The target is Protein UPS2, mitochondrial, from Hanseniaspora, possibly just one domain of it.

Target sequence: MQLLTNTHTFPYTFEETIVAVWQKYPNDMSEHVKCIDILDRKYNKEEKKITTHRLITCQQKIPTWLQYIIGKELTKSKVLEISELDYKNKQFSLKSLNITGGKFLKVYEEVVYKPNMAGNTTEFKQNAYILGNTNFNKINSKIEDWSISRFNFNAARGKKGFESILELLFGTRENN

Starting minibinder: MKNEKKIAKVLKKQIKKYIKELKKKQPEFKEVKIVIKAIKNILEYLEKNKDKIDPKRIIDFLIFLLLFLIILLDD

Backbone model:
């Protein structure tokens, strides 16, 4: 099992960031995300929470060496994402897990957005837990290595795409 | 497609109504001014790009904006 952590500071307010996050996909930098379906949305008035369940369909190219071992099952995957805007505590979280391909690979991801104390920037923290789930430890290690590489590639491009959307909507800002 | 366009129009009208109400209730809150500006920029972006975006996703996003405005009005 592998753990990945990414952090970043967006030079935009919490409110700007959480409104813009819904335009993050699809874009030129997230071509692996093919479809997003909203399954459920709930508003809790007392807690000032908006909870959204999304089904995200992803498509990835599997390297030839991996196709010989596991076939094409990981080429197309479905991911369940549960997001929660908690406006009382000014926190926006997204938690996701692949619901297909679990006999080979399980990926749990958690993303949290929080404002800084001054309220002029938004802190981003991303954790991913990646588990190769076959009966063979060497195959699991290779699947995990591939998944880490794809996760880092997709995360870097996703960040770039989101920065482009924030700049388009709210203008360029310097991050210090 | 025609039904989604009518729904989106109604939602945008209601969003604009809540923006006016929020300005009236809390004109000096820094967070309110920031959110109103953000929503206006995104509505403009969505209108400019509506032919490129799935109408159902536009509706789902407009519902999120309404709920967020309701949270802000409940202060």
């Amino acid at each position: 099992m592998q753990l990945l952590t990414n952090t970043h500071t967006f030079p935009y307010t919490f409110e700007e960031t959480i409104v813009a996050v819904w335009q993050k996909y699809p874009n030129d930098m997230s071509e692996h995300v093919k479809c997003i379906d909203i399954l459920d949305r709930k508003y809790n008035k007392e807690e000032k929470k908006i909870t959204t369940h999304r089904l995200i369909t992803c498509q990835q190219k599997i390297p030839t060496w991996l196709q010989y071992i596991i076939g094409k099952e990981l080429t197309k995957s479905k991911v369940l994402e549960i997001s929660e805007l908690d406006y009382k505590n000014k926190q926006f979280s997204l938690k996701s897990l692949n619901i297909t391909g679990g006999k080979f690979l399980k990926v749990y991801e958690e993303v949290v957005y929080k404002p800084n104390m001054a309220g002029n920037t938004t802190e981003f923290k991303q954790n991913a837990y990646i588990l190769g789930n076959t009966n063979f430890n060497k195959i699991n290690s290779k699947i995990e290595d591939w998944s880490i590489s794809r996760f880092n590639f997709n995360a870097a491009r996703g960040k770039k795409g989101f920065e482009s959307i924030l700049e388009l909507l709210f203008g360029t800002r310097e991050n210090n | 497609m025609k039904n989604e366009k009518k729904i989106a129009k109604v939602l945008k009208k209601q969003i604009k109504k809540y923006i006016k109400e929020l300005k009236k209730k809390q004109p000096e809150f820094k967070e309110v001014k920031i959110v109103i500006k953000a929503i206006k920029n995104i509505l403009e972006y969505l209108e400019k790009n509506k032919d490129k975006i799935d109408p159902k996703r536009i509706i789902d996003f407009l519902i999120f904006l309404l709920l967020f405005l309701i949270i802000l009005l409940d202060d």

All structures and outcomes here come from computer prediction, and none from an experiment.

## Step 1: R57Y, F61W, F68H, I71F

Four mutations fall in the binder's helix 3. Arg57 hydrogen-bonds to the backbone of target Tyr25, and Phe61 rests on target Val19 and Trp22. Phe68 covers the target's Ile18, Val19, Leu85 and Tyr87, and Ile71 its Tyr43, Lys48, Ile50 and Tyr87.

The variant scores far below the starting design and cannot be placed reliably on the target. Bulkier or more polar rings may disrupt the hydrophobic face, but no single mutation can be blamed.

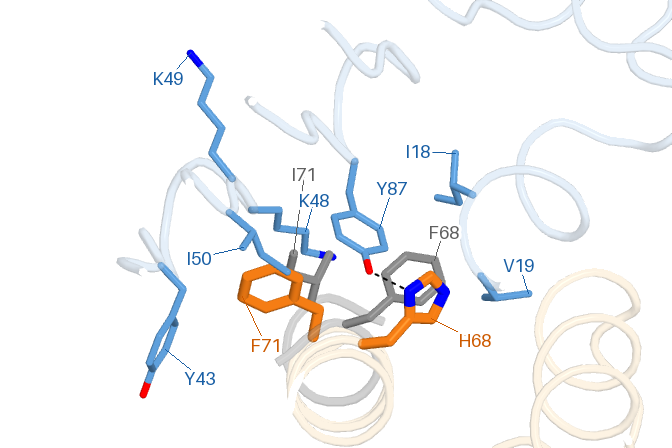
I71F and F68H near target Val19, Tyr43, Ile50 and Tyr87, with old side chains gray, new ones orange and target residues blue. In every panel, a dashed line is a polar contact in that particular model; only those that persist from model to model count as bonds in the text.

## Step 2: N41W

Asn41, in the binder's helix 2, hydrogen-bonds to the backbone of target Leu169 and touches Phe170. Tryptophan is predicted to be tolerated, scoring about level with the start, which remains the current lead. The ring lies against target Gln23, Leu168 and Leu169, perhaps making up for the lost hydrogen bond.

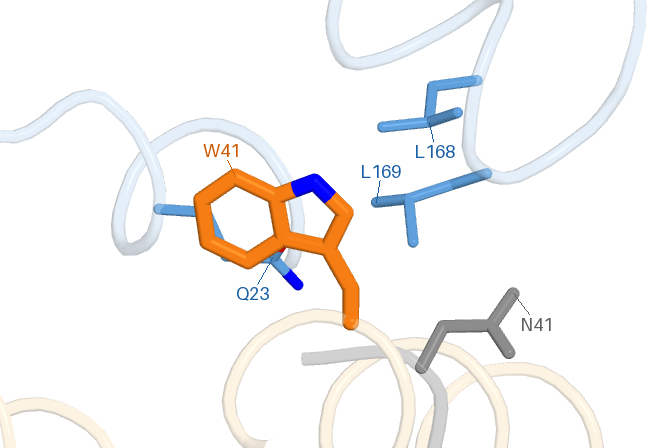
N41W beside target Gln23, Leu168 and Leu169, with the old binder overlaid on the new pose.

## Step 3: F68S

This step changes only binder Phe68, the ring covering target Ile18, Val19, Leu85 and Tyr87. By the model, the serine variant is far less likely to bind, and no dependable pose emerges. A small polar side chain probably leaves this hydrophobic patch unfilled.

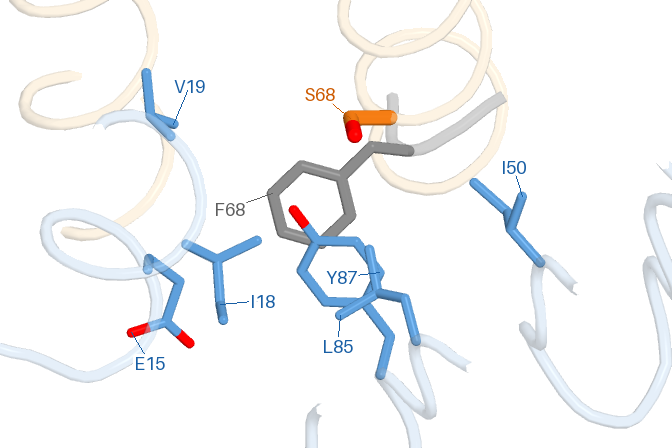
F68S with target Ile18, Val19, Leu85 and Tyr87.

## Step 4: L65E

Binder Leu65 sits against target Val19. With glutamate there, the design is predicted to bind more weakly. Glu65 still reaches Val19, so the likely cost is placing a charge against a nonpolar surface.

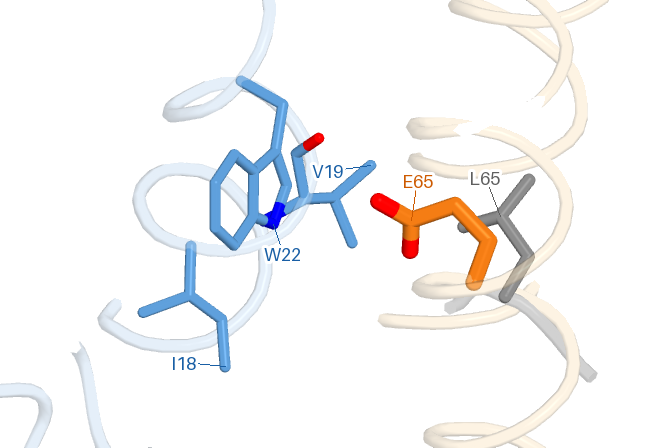
L65E near target Ile18, Val19 and Trp22.

## Step 5: L46A

Leu46, in the binder's helix 2, only grazes target Gln23. The alanine variant scores far above the start and becomes the current lead.

Ala46 makes no lasting contact with the target. Elsewhere, binder Glu31 gains a hydrogen bond to target Tyr87 and binder Ile34 meets target Glu15, while some other helix 2 packing is lost. The smaller side chain may let the helix settle differently, though the contacts do not clearly explain so large a gain.

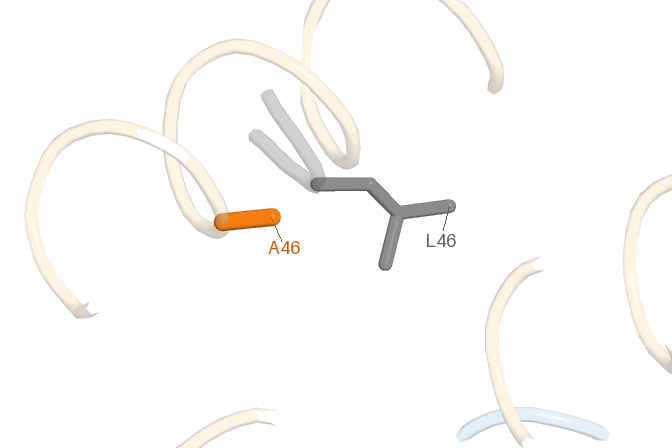
L46A, with the old binder overlaid on the new pose and no target residue near enough to draw.

## Step 6: K30F, E31A, I34N, N41R

In the binder's helix 2, Lys30 has no stable contact, and Glu31 bonds to target Tyr87 while lying near the like-charged Glu15. Ile34 touches the target's Glu15, Glu16 and Phe170, and Asn41 bonds to its Leu169 backbone.

Together the mutations are predicted to be very damaging. Phe30 finds no partner, and Ala31 cannot bond to Tyr87. Asn34 hydrogen-bonds to target Glu16, and Arg41 to the backbone of target Leu168 and Leu169, but these bonds apparently do not repay what the group gives up.

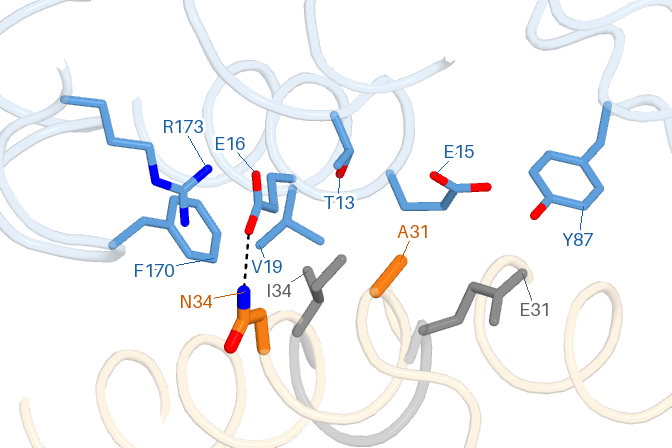
I34N and E31A near target Glu15, Glu16, Tyr87 and Phe170.

## Step 7: N41F

Binder Asn41, bonded to the backbone of target Leu169, becomes phenylalanine. Predicted binding is much weaker than for the current lead.

The ring meets target Gln23, Leu168 and Leu169, but the bond from position 41 is gone, as is the one between binder Glu31 and target Tyr87. Tryptophan touched the same residues without penalty in step 2, so the cost may depend on the particular ring or on the Ala46 background.

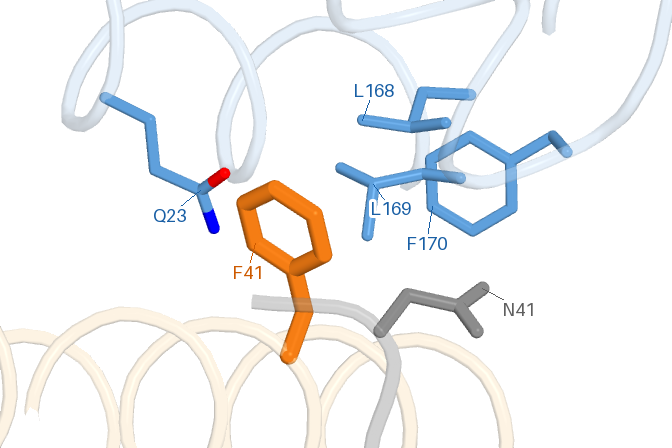
N41F with target Gln23, Leu168, Leu169 and Phe170.

## Step 8: K37E

Binder Lys37 lies against target Phe170. Reversing its charge puts the design far below the current lead. Glu37 has no steady contact, and binder Ala38 also leaves Phe170. Lysine's longer hydrocarbon stem and positive tip plausibly suit an aromatic ring better than a carboxylate does.

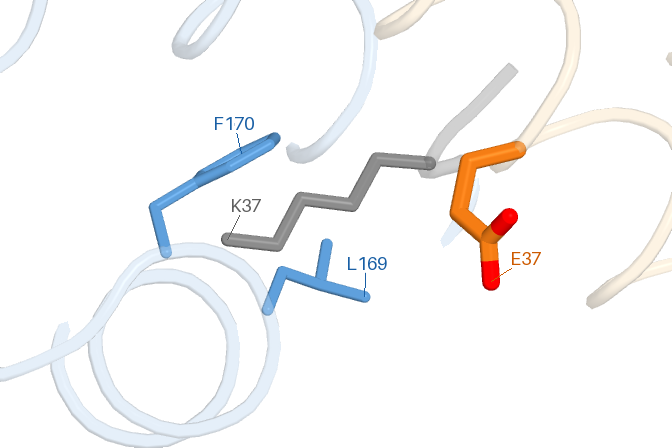
K37E beside target Leu169 and Phe170.

## Step 9: K30H, A38P, F64Y, F68W

Binder Lys30 has no regular partner, and Ala38 touches target Phe170. Binder Phe64 nestles among the target's Ile18, Val19, Trp22, Arg41, Ile50 and Leu85, and Phe68 against its Glu15, Ile18, Val19 and Tyr87.

The model finds this variant much less likely to bind and gives it no reliable pose. Proline may break helix 2, and the larger rings may crowd the interface; the effects cannot be separated.

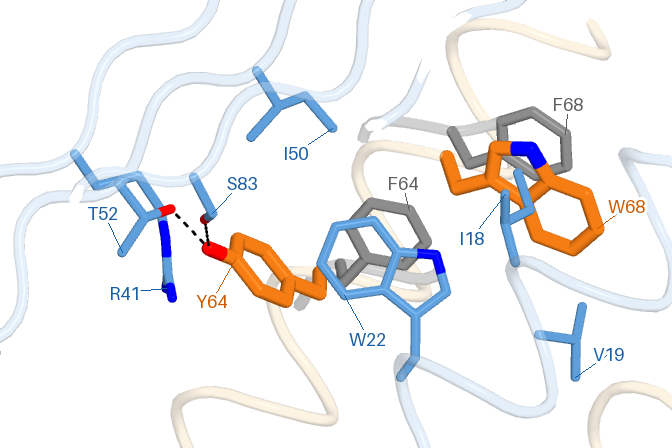
F64Y and F68W among target Ile18, Val19, Trp22, Arg41 and Ile50.

## Step 10: L65F, L67A, F68I, I70L

Along the binder's helix 3, Leu65 touches target Val19, Leu67 target Arg41 and Ile50, and Ile70 target Tyr43. Binder Phe68 covers the patch around target Ile18 and Tyr87.

The set is predicted to be highly damaging, and the binder's position becomes uncertain. All four replacements are nonpolar, which suggests that shape matters here as well as hydrophobicity.

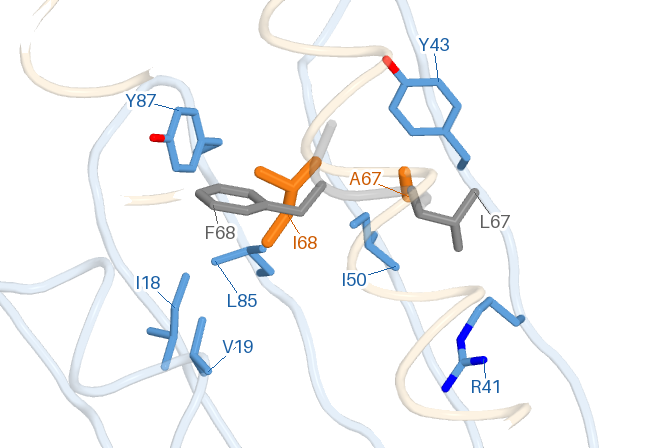
F68I and L67A near target Ile18, Val19, Arg41, Ile50 and Tyr87.

## Step 11: F61V

Binder Phe61 contacts target Val19 and Gln23. The valine variant scores below the current lead. Val61 only brushes target Trp22 and Gln23, and the hydrogen bonds from binder Glu31 and Asn41 disappear. Valine seems too short to stand in for the ring.

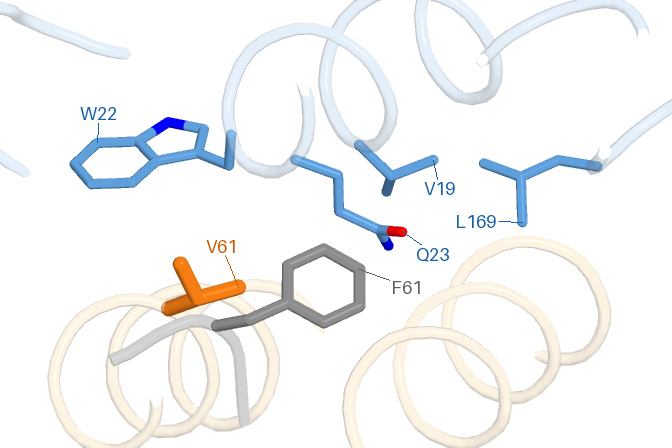
F61V with target Val19, Trp22, Gln23 and Leu169.

## Step 12: I42A, R57Y, F64E, L67I

Binder Ile42 touches target Gln23 and Leu169. Binder Arg57 bonds to the backbone of target Trp22 and Tyr25, near the like-charged Arg54. Binder Phe64 fills the hydrophobic site beside target Trp22, and Leu67 meets target Arg41 and Ile50.

The combination is predicted to bind more weakly. Ala42 loses contact, Tyr57 bonds to the backbone of target Ile36, and Ile67 meets target Tyr43 and Ile50. Glu64 hydrogen-bonds to the target's Trp22 and Thr52 and forms a salt bridge with its Arg54. These polar contacts may soften the loss of hydrophobic packing.

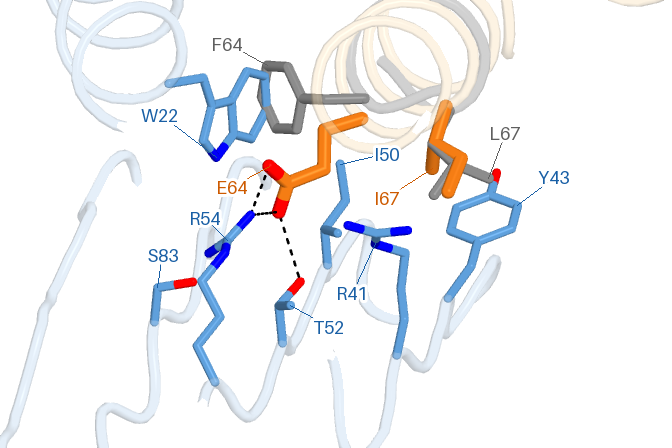
F64E and L67I near target Trp22, Tyr43, Ile50, Thr52 and Arg54.

## Step 13: I34V, R57Y, I63E, L67Y

Binder Ile34 touches target Glu15, Glu16 and Phe170, while Arg57 bonds to the target backbone near Arg54. Binder Ile63 barely reaches target Arg41, and Leu67 lies on target Arg41 and Ile50.

This design is predicted to bind more tightly and becomes the current lead. Val34 keeps the old contacts and adds target Val19. Tyr57 rests on target Pro26 and Ile36, bonds to the Ile36 backbone and removes a positive charge near Arg54. Glu63 forms a salt bridge with target Arg41, and Tyr67 spreads over target Arg41, Lys42, Tyr43 and Ile50. Better charge pairing and broader packing probably both help, but no mutation is tested alone.

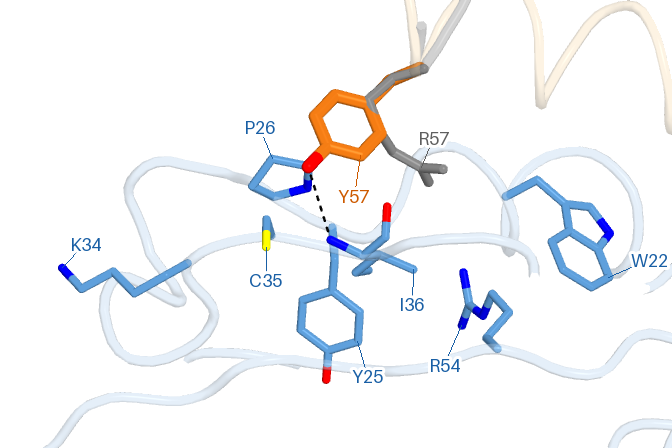
R57Y near target Trp22, Tyr25, Pro26, Ile36 and Arg54.

## Step 14: N41F

Phenylalanine again replaces binder Asn41, which still bonds to the backbone of target Leu169. The result scores far below the current lead. The ring occupies the same site as in step 7, and binder Glu31 again loses target Tyr87, suggesting that the swap disturbs the seating of helix 2.

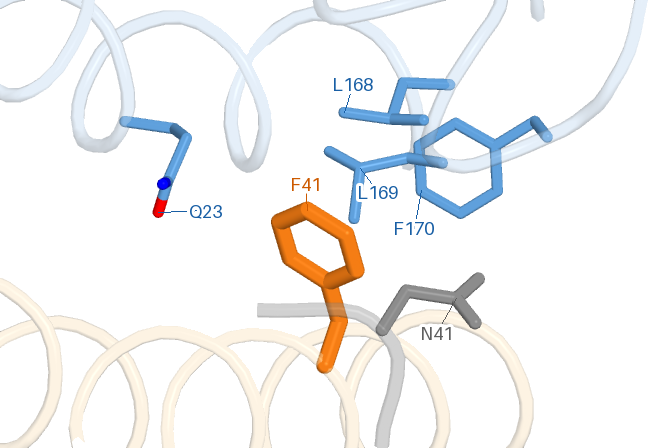
N41F beside target Gln23, Leu168, Leu169 and Phe170.

## Step 15: Y45L, F68L, D74E, D75Y

Binder Tyr45 touches target Leu168, and Phe68 covers target Ile18, Val19, Leu85 and Tyr87. In the binder's tail, Asp74 forms a salt bridge with target Lys48, and Asp75 grazes target Lys45.

By the model, binding becomes far less likely. Leu45 loses contact, and Leu68 keeps only Tyr87. Glu74 trades the salt bridge for a hydrogen bond to target Tyr43, while Tyr75 meets target Lys48 and Tyr87. Tail contacts probably cannot replace the lost central packing.

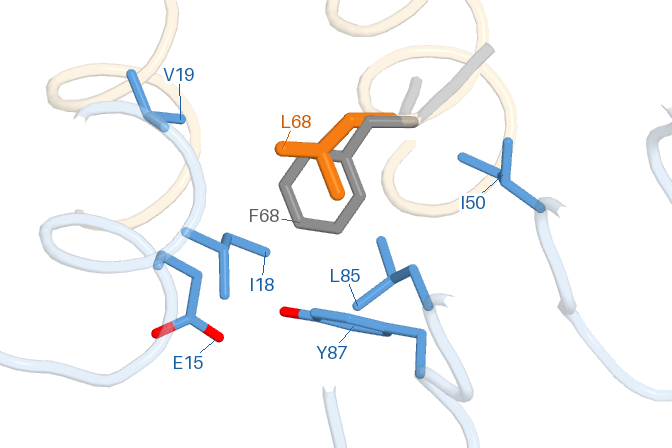
F68L with target Ile18, Val19, Leu85 and Tyr87.

## Step 16: F61L

Binder Phe61 now spans target Val19, Trp22 and Gln23. Leucine is predicted to be strongly damaging. It keeps Trp22 and Gln23 but, like valine, misses Val19, so the ring's reach seems important. The contacts do not explain why leucine costs more than valine did on the earlier lead.

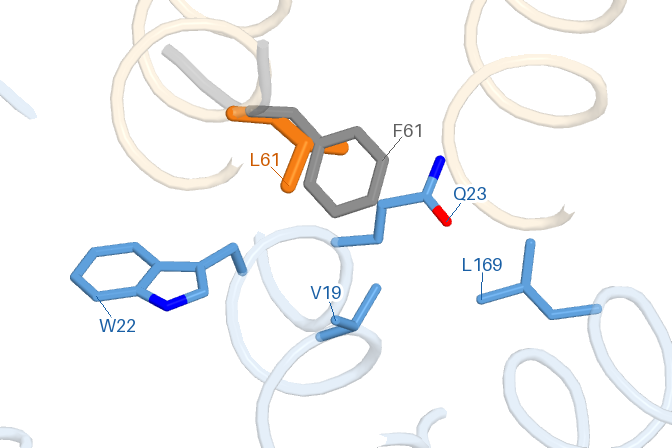
F61L near target Val19, Trp22, Gln23 and Leu169.

## Step 17: I42A

Binder Ile42, against target Gln23 and Leu169, is shortened to alanine. The model expects weaker binding. Ala42 only skims those residues and target Val19, and binder Val34 and Lys37 come off target Phe170. Isoleucine's bulk likely steadies helix 2.

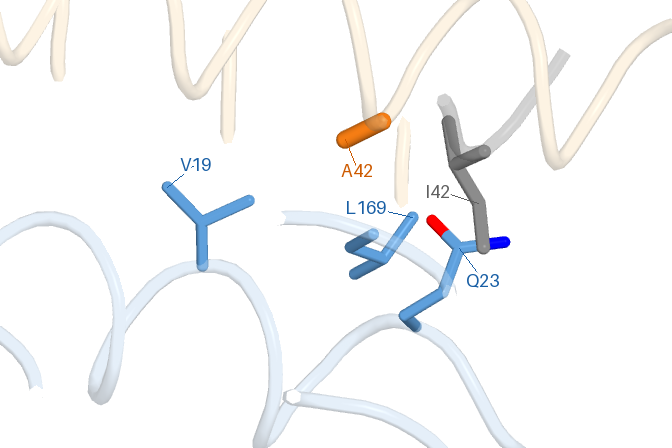
I42A near target Val19, Gln23 and Leu169, with the old binder overlaid on the new pose.

## Step 18: K40E

Lys40, in the binder's helix 2, has no persistent contact with the target. The glutamate variant scores far below the current lead. Glu40 makes no steady contact either, and binder Lys37 merely moves away from target Arg173, so the contacts leave this drop unexplained.

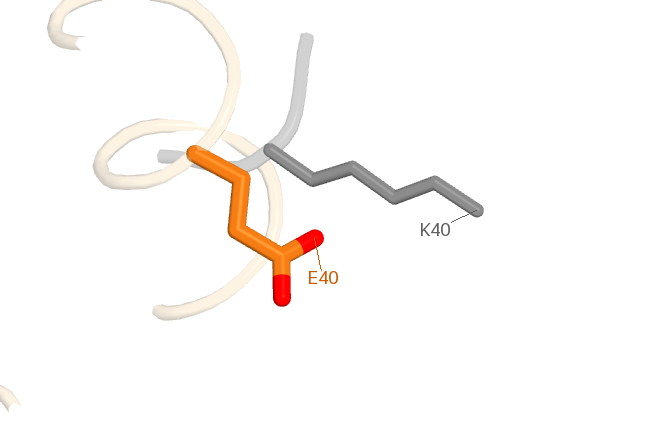
K40E, with no target residue close enough to draw.

## The best design and what the target favors

The best design comes from step 13 and carries I34V, L46A, R57Y, I63E and L67Y. It scores far above the start, with a confidently predicted interface.

Final sequence: MKNEKKIAKVLKKQIKKYIKELKKKQPEFKEVKVVIKAIKNILEYAEKNKDKIDPKYIIDFLEFLLYFLIILLDD

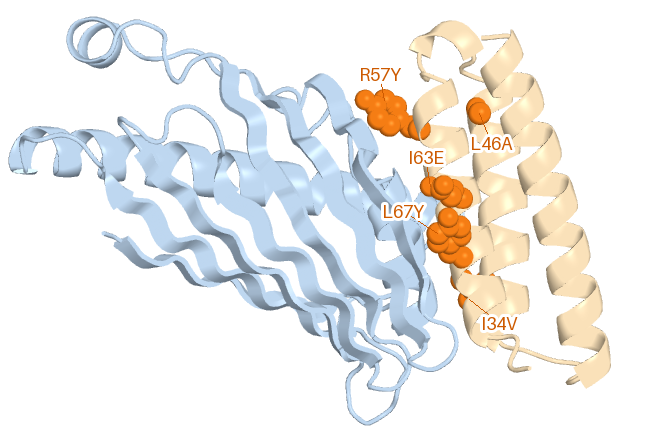
The final complex, with the target pale blue, the binder pale orange and side chains that differ from the start as orange spheres.

The predictions favor a hydrophobic helix 3 against the target's Ile18, Val19, Trp22, Ile50, Leu85 and Tyr87. Phenylalanine suits binder positions 61 and 68, and leucine suits 65. Phe64 and Ile71 complete this face, though they are changed only in groups. At its edge, binder Tyr57, Glu63 and Tyr67 are favored as a set with Val34, offering rings for packing and an acid for target Arg41.

On helix 2, the model prefers lysine at 37 against target Phe170, asparagine at 41 for the Leu169 backbone, isoleucine at 42 and a small alanine at 46. It disfavors smaller side chains at binder positions 42, 61 and 68, glutamate at 37, 40 or 65, and phenylalanine at 41. The results at 40 and 46 suggest that even residues with little target contact deserve testing one at a time.